The target was COP9 signalosome complex subunit 3 (csn3) of Dictyostelium discoideum: AFKKYKKAIEAFKFVITAPASALSAITVEAYKKYLIVYLIQFGSVQHFPKCTPAVVQRNIKSHCKPYTEFVQSFSNGNINDIMNKASSGAEFFQKDSNWGLVKLSIKSTYRRNIKKLTQTFMTLSINDIAEKVSLPKAKAEQFVLKMIEEGEIFATINQKDGMVTFDECFE

The starting binder was an antibody Fv: VH: EVQLVQSGAEVKKPGESLKISCKGSGYSFTSYWLGWVRQMPGKGLDWIGIIYPGDSDTRYSPSFQGQVTMSVDKSITTAYLQWNSLKASDTAMYYCARHEYDFWSGFDYWGQGTLVTVSS VL: DIQMTQSPSSLSASVGDRVTITCRASQGISSWLAWYQQKPEKAPKSLIYAASSLQSGVPSRFSGSGSGTDFTLTISSLQPEDFATYYCQQYDSYPYTFGQGTKLEIK

This is the structural model for those sequences.
Amino acid sequence: AFKKYKKAIEAFKFVITAPASALSAITVEAYKKYLIVYLIQFGSVQHFPKCTPAVVQRNIKSHCKPYTEFVQSFSNGNINDIMNKASSGAEFFQKDSNWGLVKLSIKSTYRRNIKKLTQTFMTLSINDIAEKVSLPKAKAEQFVLKMIEEGEIFATINQKDGMVTFDECFE
Amino acid sequence: EVQLVQSGAEVKKPGESLKISCKGSGYSFTSYWLGWVRQMPGKGLDWIGIIYPGDSDTRYSPSFQGQVTMSVDKSITTAYLQWNSLKASDTAMYYCARHEYDFWSGFDYWGQGTLVTVSS
Amino acid sequence: DIQMTQSPSSLSASVGDRVTITCRASQGISSWLAWYQQKPEKAPKSLIYAASSLQSGVPSRFSGSGSGTDFTLTISSLQPEDFATYYCQQYDSYPYTFGQGTKLEIK
């Protein structure tokens, strides 16, 4: 469900928007994490916080190209394009120690896609869910179980046949 | 570069305990599943199980459930496979292997193997 | 448990030959199948994942195809270094399971 990334986002914004006459390494690192964490939290892309200094805006893109290309891939929602951009940038993300965050943004996309299914269907099997979101059956089951446990979706799994019944409770 | 370096060969007697290790480097250890695979002499590959170092989520093959214990120490990026009481039938080569969870690529990097010999 | 059956169990071929190894799953596994190569006294090496995707650093003469229950590994022009045992493995459902192996010998 809802990871508490809002405080982290505000901290990164503070660093990125600080008055500056030149681009610093600290600002570059904050921007890299900002892009990914914003994507995890909101599912959408915000390239620059409000009041980002002009010198930062002019100079930061050349230091962050794999990151901006990766987050841009979310604009049309195609999971295959997202996975391709993650793979092509993987070396850079690993060198920056940000690969875990990138992978978490991909996991958050699967969770959003599964949640969309709960809004469209009354019931689906784990096999159906796995097929619709392009996951192995074992992994789809893990996602569904974790999402129920965390209260992200409201559903009942019949363990004998793998049918998932989606419920919405307003109580 | 991704590396999985396993502990050295072991010669043991039935009834003894054993803990073998697999040290991962060159990647985010807590962001990938790590699996154990057995190969008995002259035989094929048997899946023992997988463990997720990030939260220690563990899945065993039914054939190995209760026979071995998988664990991790995140602080030194090391996974372990442990027996409380070895049997002669545990004689085999044991591999650790990384499983790429988010790209569903199966076991993409393998350790060099640890030969375990159990004889009286 | 999903059984993986490889065919043939062993095979002899000449350098330059096109070689095909098949793998059959007892239940549908979509495309969640990998192929591994193992040379004597060595750890397995990943060749193909997701039925048809070539692992980084693997020569283009290797290819995979199939979906559902029937899968194929093809070596388009056999090289001397391709002498090995080949395993398929499903990772659709727990427990993960391997085929029994196909030993490829070079004439």

Binder residues are marked HC (heavy chain) or LC (light chain), and unmarked residues belong to the target. Numbering runs sequentially along each chain.

The site was mostly helical. Its nonpolar and aromatic residues, including Met83, Trp99, Ile106 and Tyr110, lay among the positive charges of Lys103, Lys107 and Lys139. The third HC loop covered this surface, while the LC met a loop at Ser134 to Pro136 and the helix beginning at Lys137. All structures and binding effects here were computed, not measured, and may be mistaken.

## Step 1: HC 31 and LC 32

The variant combining HC Ser31 to Asp with LC Trp32 to Tyr probably bound worse, according to the prediction. HC Ser31 had made a backbone hydrogen bond to Lys103, and LC Trp32 had rested against Ser134, Leu135 and Pro136. The variant could not be placed reliably, so its contacts offered no explanation. The starting design remained the baseline.

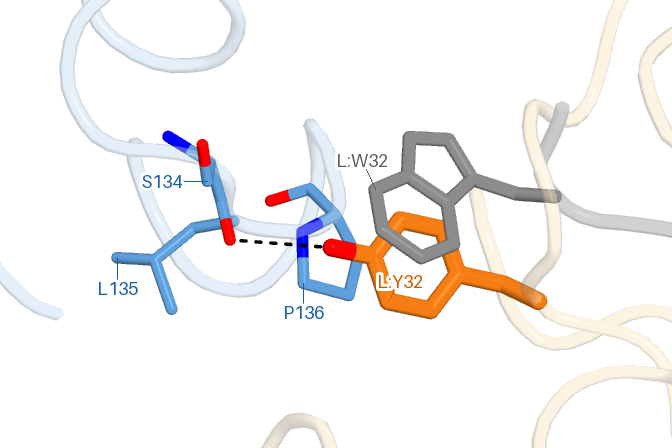
LC Trp32 to Tyr beside Ser134, Leu135 and Pro136, with the old side chain gray, the new one orange and target residues blue. Only one of the repeated predictions is pictured each time, with dashes for its possible hydrogen bonds; a bond that most other predictions lack is treated as absent in the text.

## Step 2: HC 100 and LC 92

For HC Glu100 to Asp with LC Asp92 to Asn, the prediction was stronger binding. The shorter HC acid kept the salt bridge to Lys103, and HC Phe103 gained contact with that lysine. LC Asn92 gave up the salt bridge and packing with Lys137 but retained the hydrogen bonds to the backbone of Lys137 and Ala138, suggesting that charge was dispensable there. Neither mutation could be credited alone, and both entered the baseline.

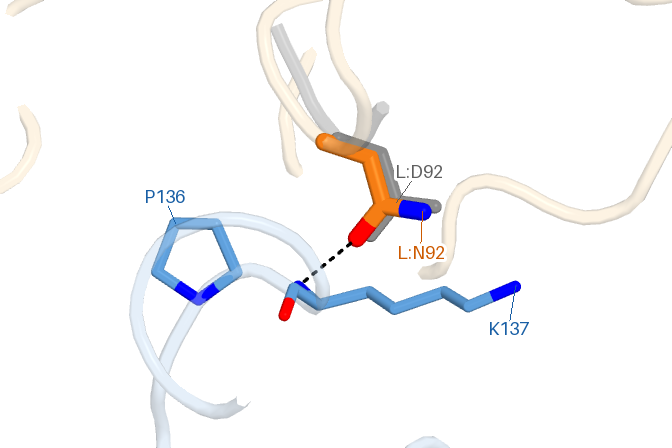
LC Asp92 to Asn beside target Pro136 and Lys137.

## Step 3: HC 59 and LC 32

Modelling placed HC Arg59 to Leu with LC Trp32 to Ile far below the baseline. HC Arg59 had no steady partner, whereas LC Trp32 covered Ser134 to Pro136. A small branched side chain may have been a poor substitute for that broad ring, but no dependable structure emerged to support the idea. Both mutations were dropped.

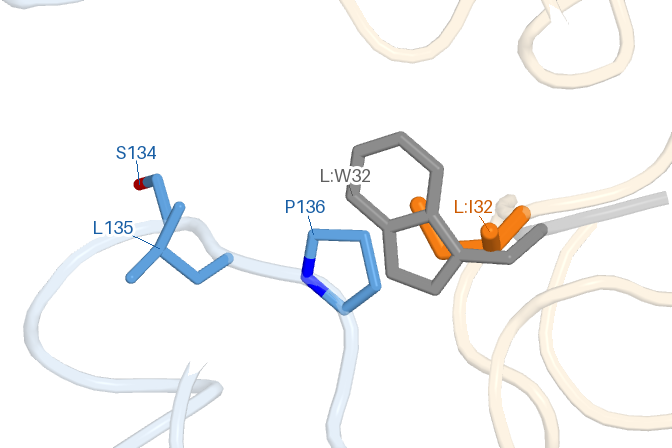
LC Trp32 to Ile beside target Ser134, Leu135 and Pro136.

## Step 4: HC 104

With HC Trp104 to Tyr in place, the binder's hold was expected to stay about the same. In this baseline the tryptophan lay against Met83. Tyrosine also reached Leu135, Pro136 and Lys139, and HC Tyr101 gained a hydrogen bond to the Lys139 backbone. The wider contact brought no evident advantage, and tryptophan stayed.

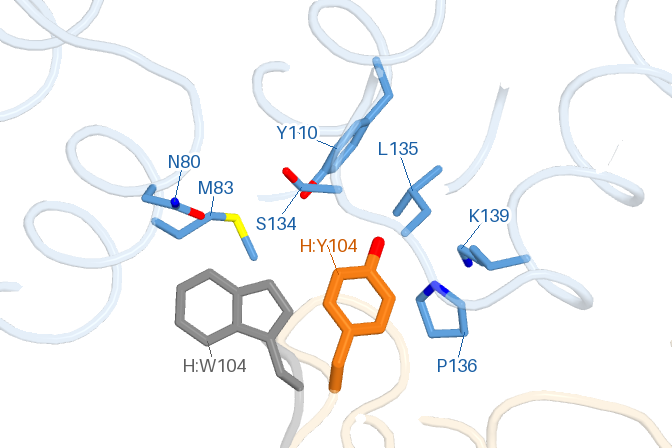
HC Trp104 to Tyr among target residues including Met83, Leu135, Pro136 and Lys139.

## Step 5: HC 101 and LC 32

The variant carrying HC Tyr101 to Phe and LC Trp32 to Tyr was predicted to bind about as well as the baseline. HC Phe101 kept Lys139 and added Pro136. The smaller LC ring lost Ser134, but HC Trp104 now touched that serine and hydrogen-bonded to its backbone, perhaps compensating. The baseline was unchanged.

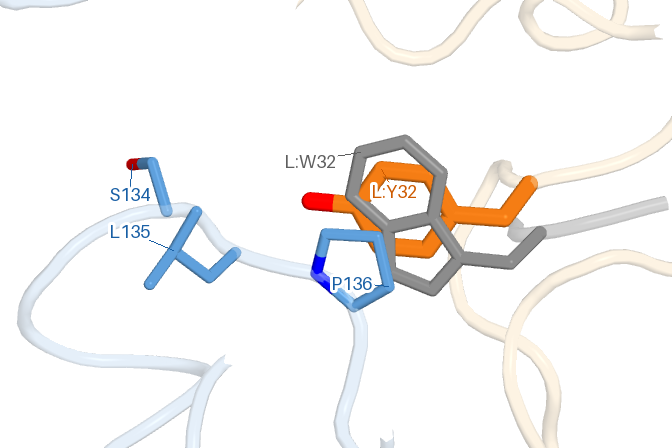
LC Trp32 to Tyr against target Ser134, Leu135 and Pro136.

## Step 6: HC 102

For HC Asp102 to Phe, the computed result was little change in binding. The aspartate had touched Lys103 and formed a salt bridge with Lys107, while the ring lay against Trp99, Lys103 and Ile106. The salt bridge from HC Asp100 to Lys103 also disappeared. New nonpolar contact plausibly just balanced the lost ion pairs, and the mutation was not kept.

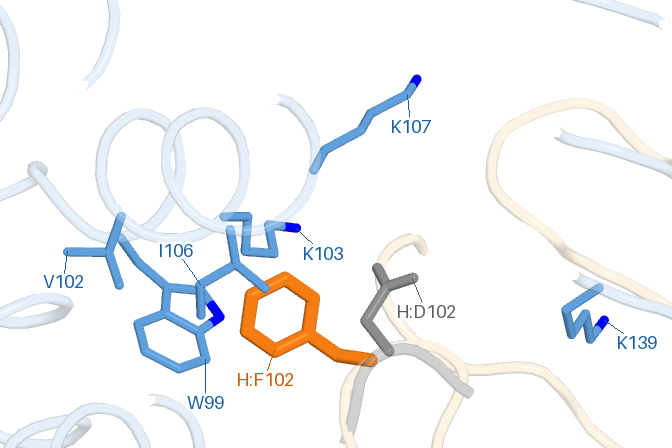
HC Asp102 to Phe near target Trp99, Lys103, Ile106 and Lys107.

## Step 7: HC 31, HC 100 and LC 92

Calculation put the combination of HC Ser31 to Asp, HC Asp100 to Glu and LC Asn92 to Asp far below the baseline. It reversed step 2 and added an acid where serine had only grazed Lys103. The reversal likely contributed, but without a trustworthy pose the loss could not be traced to contacts. The set was discarded.

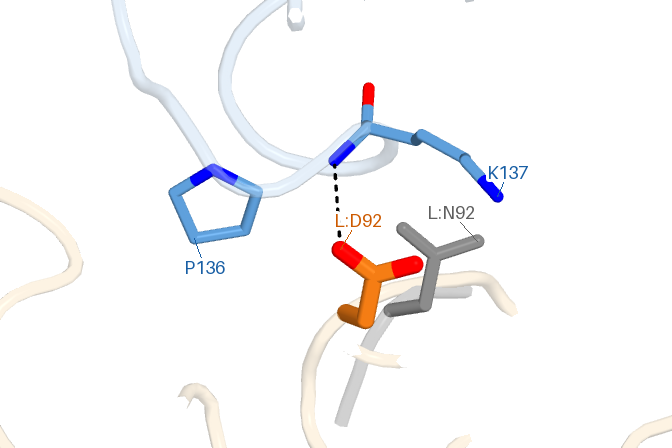
LC Asn92 to Asp beside target Pro136 and Lys137.

## Step 8: HC 59 and HC 103

Given HC Arg59 to Tyr and HC Phe103 to Asp, the hold was expected to tighten slightly. HC Tyr59 settled against Gln142, where arginine had made no lasting contact. HC Phe103 had covered Met83, Ala86, Trp99, Lys103 and Ile106, whereas the aspartate formed a salt bridge with Lys139. HC Trp104 also gained a hydrogen bond to the Ser134 backbone, and LC Tyr94 one to Gln142. Together these gains apparently outweighed the lost packing, and both mutations joined the baseline.

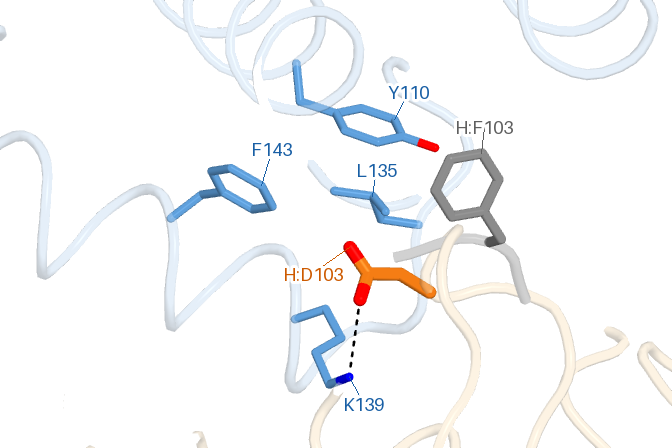
HC Phe103 to Asp near target Tyr110, Leu135, Lys139 and Phe143, with the old binder laid onto the new pose.

## Step 9: HC 31 and LC 96

The variant with HC Ser31 to Asp and LC Tyr96 to Leu was predicted, with some doubt, to bind worse. Serine had only brushed Gly100 and Lys103, while aspartate met Trp99 and hydrogen-bonded to the Gly100 backbone. LC Leu96 lacked the tyrosine's faint contact with Lys139. Although new hydrogen bonds formed to Lys139 and Gln142, HC Trp104 lost its own to Tyr110 and Ser134, which may have mattered more. Neither mutation was retained.

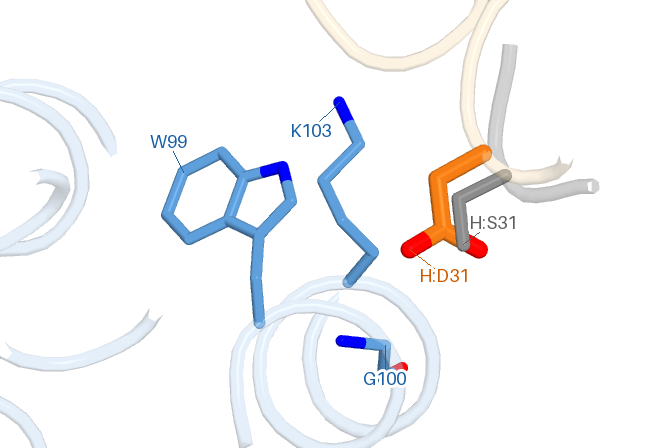
HC Ser31 to Asp beside target Trp99, Gly100 and Lys103.

## Step 10: HC 102

For HC Asp102 to Phe on this baseline, the prediction was stronger binding. The aspartate had rested only on Met83. The ring lay among Ile106, Tyr110, Phe143, Lys103 and Lys107, a suitable setting because lysine offers a long nonpolar stem beneath its charge.

The same mutation had been neutral in step 6. This time the aspartate had no salt bridge to surrender, and removal of the neighbouring HC Phe103 may have left room for a new ring. HC Phe102 entered the baseline.

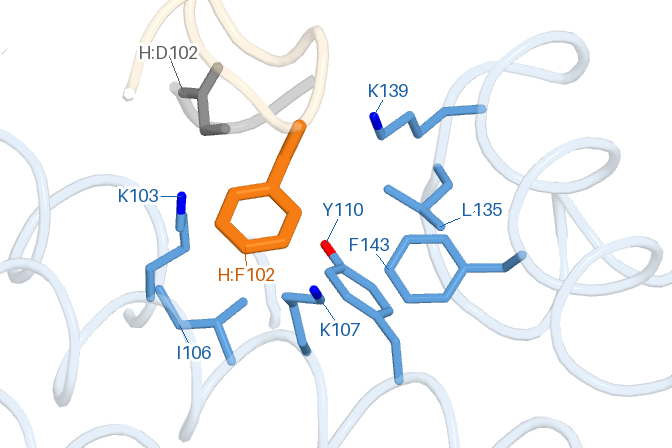
HC Asp102 to Phe among target Lys103, Ile106, Lys107, Tyr110 and Phe143.

## Step 11: LC 32

Modelling ranked LC Trp32 to Tyr below the baseline. Tyrosine preserved the packing on Leu135 and Pro136 and the hydrogen bond to the Leu135 backbone, but no longer reached Ser134. HC Tyr101 also lost its packing against Lys139. The larger ring seemed to cover the loop better, and unlike in step 5, no other residue gained contact with Ser134. Tryptophan was kept.

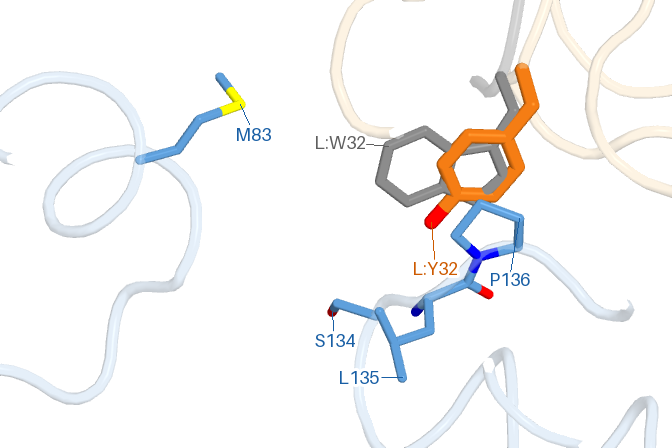
LC Trp32 to Tyr with target Met83, Ser134, Leu135 and Pro136.

## Step 12: HC 31, HC 103 and LC 92

With HC Ser31 to Met, HC Asp103 to Trp and LC Asn92 to Tyr present, the hold was expected to loosen. Each larger side chain found new partners: HC Met31 reached Ala90 and Gln94, HC Trp103 extended from Pro136 to Leu135, Lys139 and Phe143, and LC Tyr92 hydrogen-bonded to Asn127. However, the binder shifted, separating HC Tyr101 from Lys139 and HC Phe102 from Lys107. The added bulk seemingly cost more useful contacts than it made, and the baseline stood.

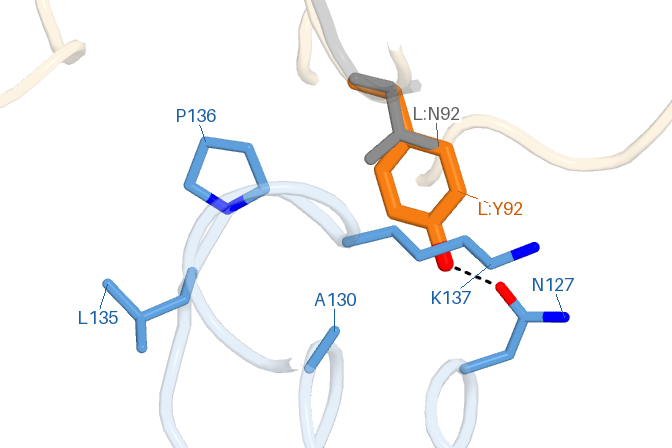
LC Asn92 to Tyr near target Asn127, Pro136 and Lys137.

## Step 13: HC 101 and LC 32

The variant pairing HC Tyr101 to Phe with LC Trp32 to Tyr was predicted to bind far worse. HC Phe101 kept Lys107 but lost Lys103 and Lys139, and LC Tyr32 again missed Ser134. HC Phe102 came away from Lys103, Lys107 and Phe143. A pair tolerated in step 5 thus appeared to disturb the packing acquired since, and it was set aside.

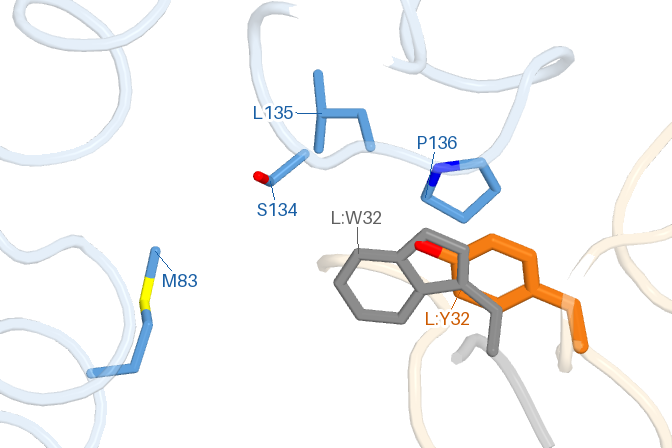
LC Trp32 to Tyr near target Met83 and the Ser134 to Pro136 loop.

## Step 14: HC 101

For HC Tyr101 to Phe alone, computed binding was about the same as the baseline's. The ring lost Lys107 but still lay against Lys103 and Lys139, and the backbone hydrogen bond to Lys139 survived. The hydroxyl therefore seemed dispensable by itself, implying that the large loss in step 13 arose from the combination. Tyrosine remained.

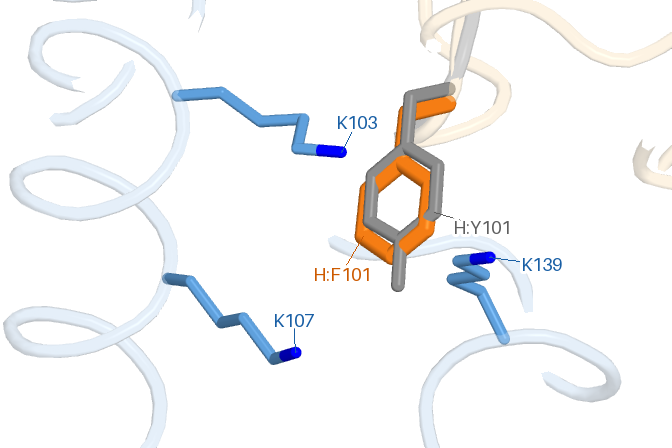
HC Tyr101 to Phe among target Lys103, Lys107 and Lys139.

## Step 15: HC 101 and HC 104

Calculation placed HC Tyr101 to Phe with HC Trp104 to Tyr far below the baseline. The tryptophan had spanned Met83, Ala86, Ile106 and Tyr110, hydrogen-bonding to the last. Its replacement met only Asn80 and Met83, while HC Phe101 scarcely reached Lys103 and Lys139. Each mutation had been tolerated alone, though HC Tyr104 only on an earlier baseline, so either the pairing or the tryptophan's changed role could explain the loss. Neither was adopted.

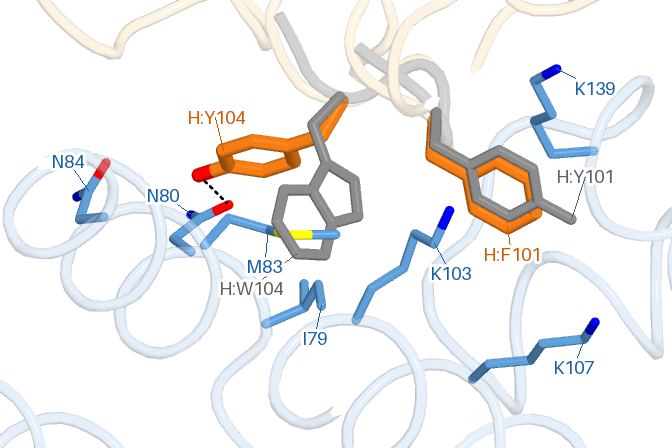
HC Trp104 to Tyr and HC Tyr101 to Phe with target residues including Asn80, Met83, Lys103 and Lys139.

## The resulting design

The best design was that of step 10: VH: EVQLVQSGAEVKKPGESLKISCKGSGYSFTSYWLGWVRQMPGKGLDWIGIIYPGDSDTYYSPSFQGQVTMSVDKSITTAYLQWNSLKASDTAMYYCARHDYFDWSGFDYWGQGTLVTVSS VL: DIQMTQSPSSLSASVGDRVTITCRASQGISSWLAWYQQKPEKAPKSLIYAASSLQSGVPSRFSGSGSGTDFTLTISSLQPEDFATYYCQQYNSYPYTFGQGTKLEIK

It carried HC Tyr59, HC Asp100, HC Phe102, HC Asp103 and LC Asn92. It was predicted to bind far better than the start, with moderate confidence in the modelled interface.

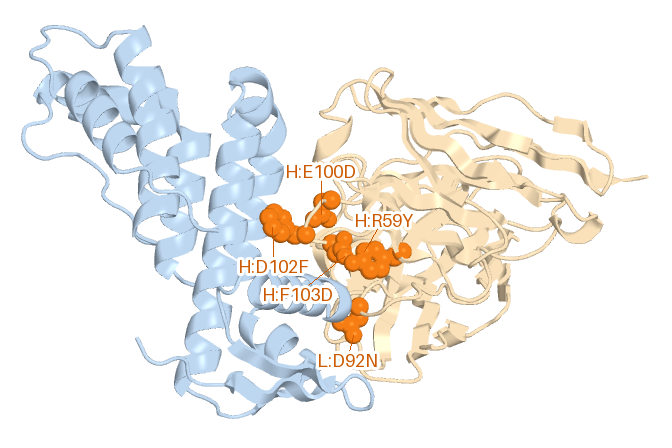
The whole final complex, with the target pale blue, the binder pale orange and side chains that differ from the start as orange spheres.

The predictions favored an aromatic core in the third HC loop: HC Tyr101 along the lysines, HC Phe102 against Ile106, Tyr110 and Phe143, and HC Trp104 between Met83 and Tyr110. On the LC they favored the broad ring of LC Trp32 over Ser134 to Pro136, and a small neutral LC Asn92 bonded to the backbone of Lys137 and Ala138. HC Tyr59 and LC Tyr94 supplied hydrogen bonds to Gln142, and short acids suited HC 100 and HC 103. Of the retained mutations, only HC Phe102 showed its benefit in isolation, and only after HC 59 and HC 103 had changed.

The predictions disfavored added bulk that shifted the binder, and every combination containing HC Asp31, despite the site's positive charge. Once the aromatic core had formed, they weighed against shrinking LC Trp32, and heavily against removing the HC Tyr101 hydroxyl while also shrinking LC Trp32 or HC Trp104.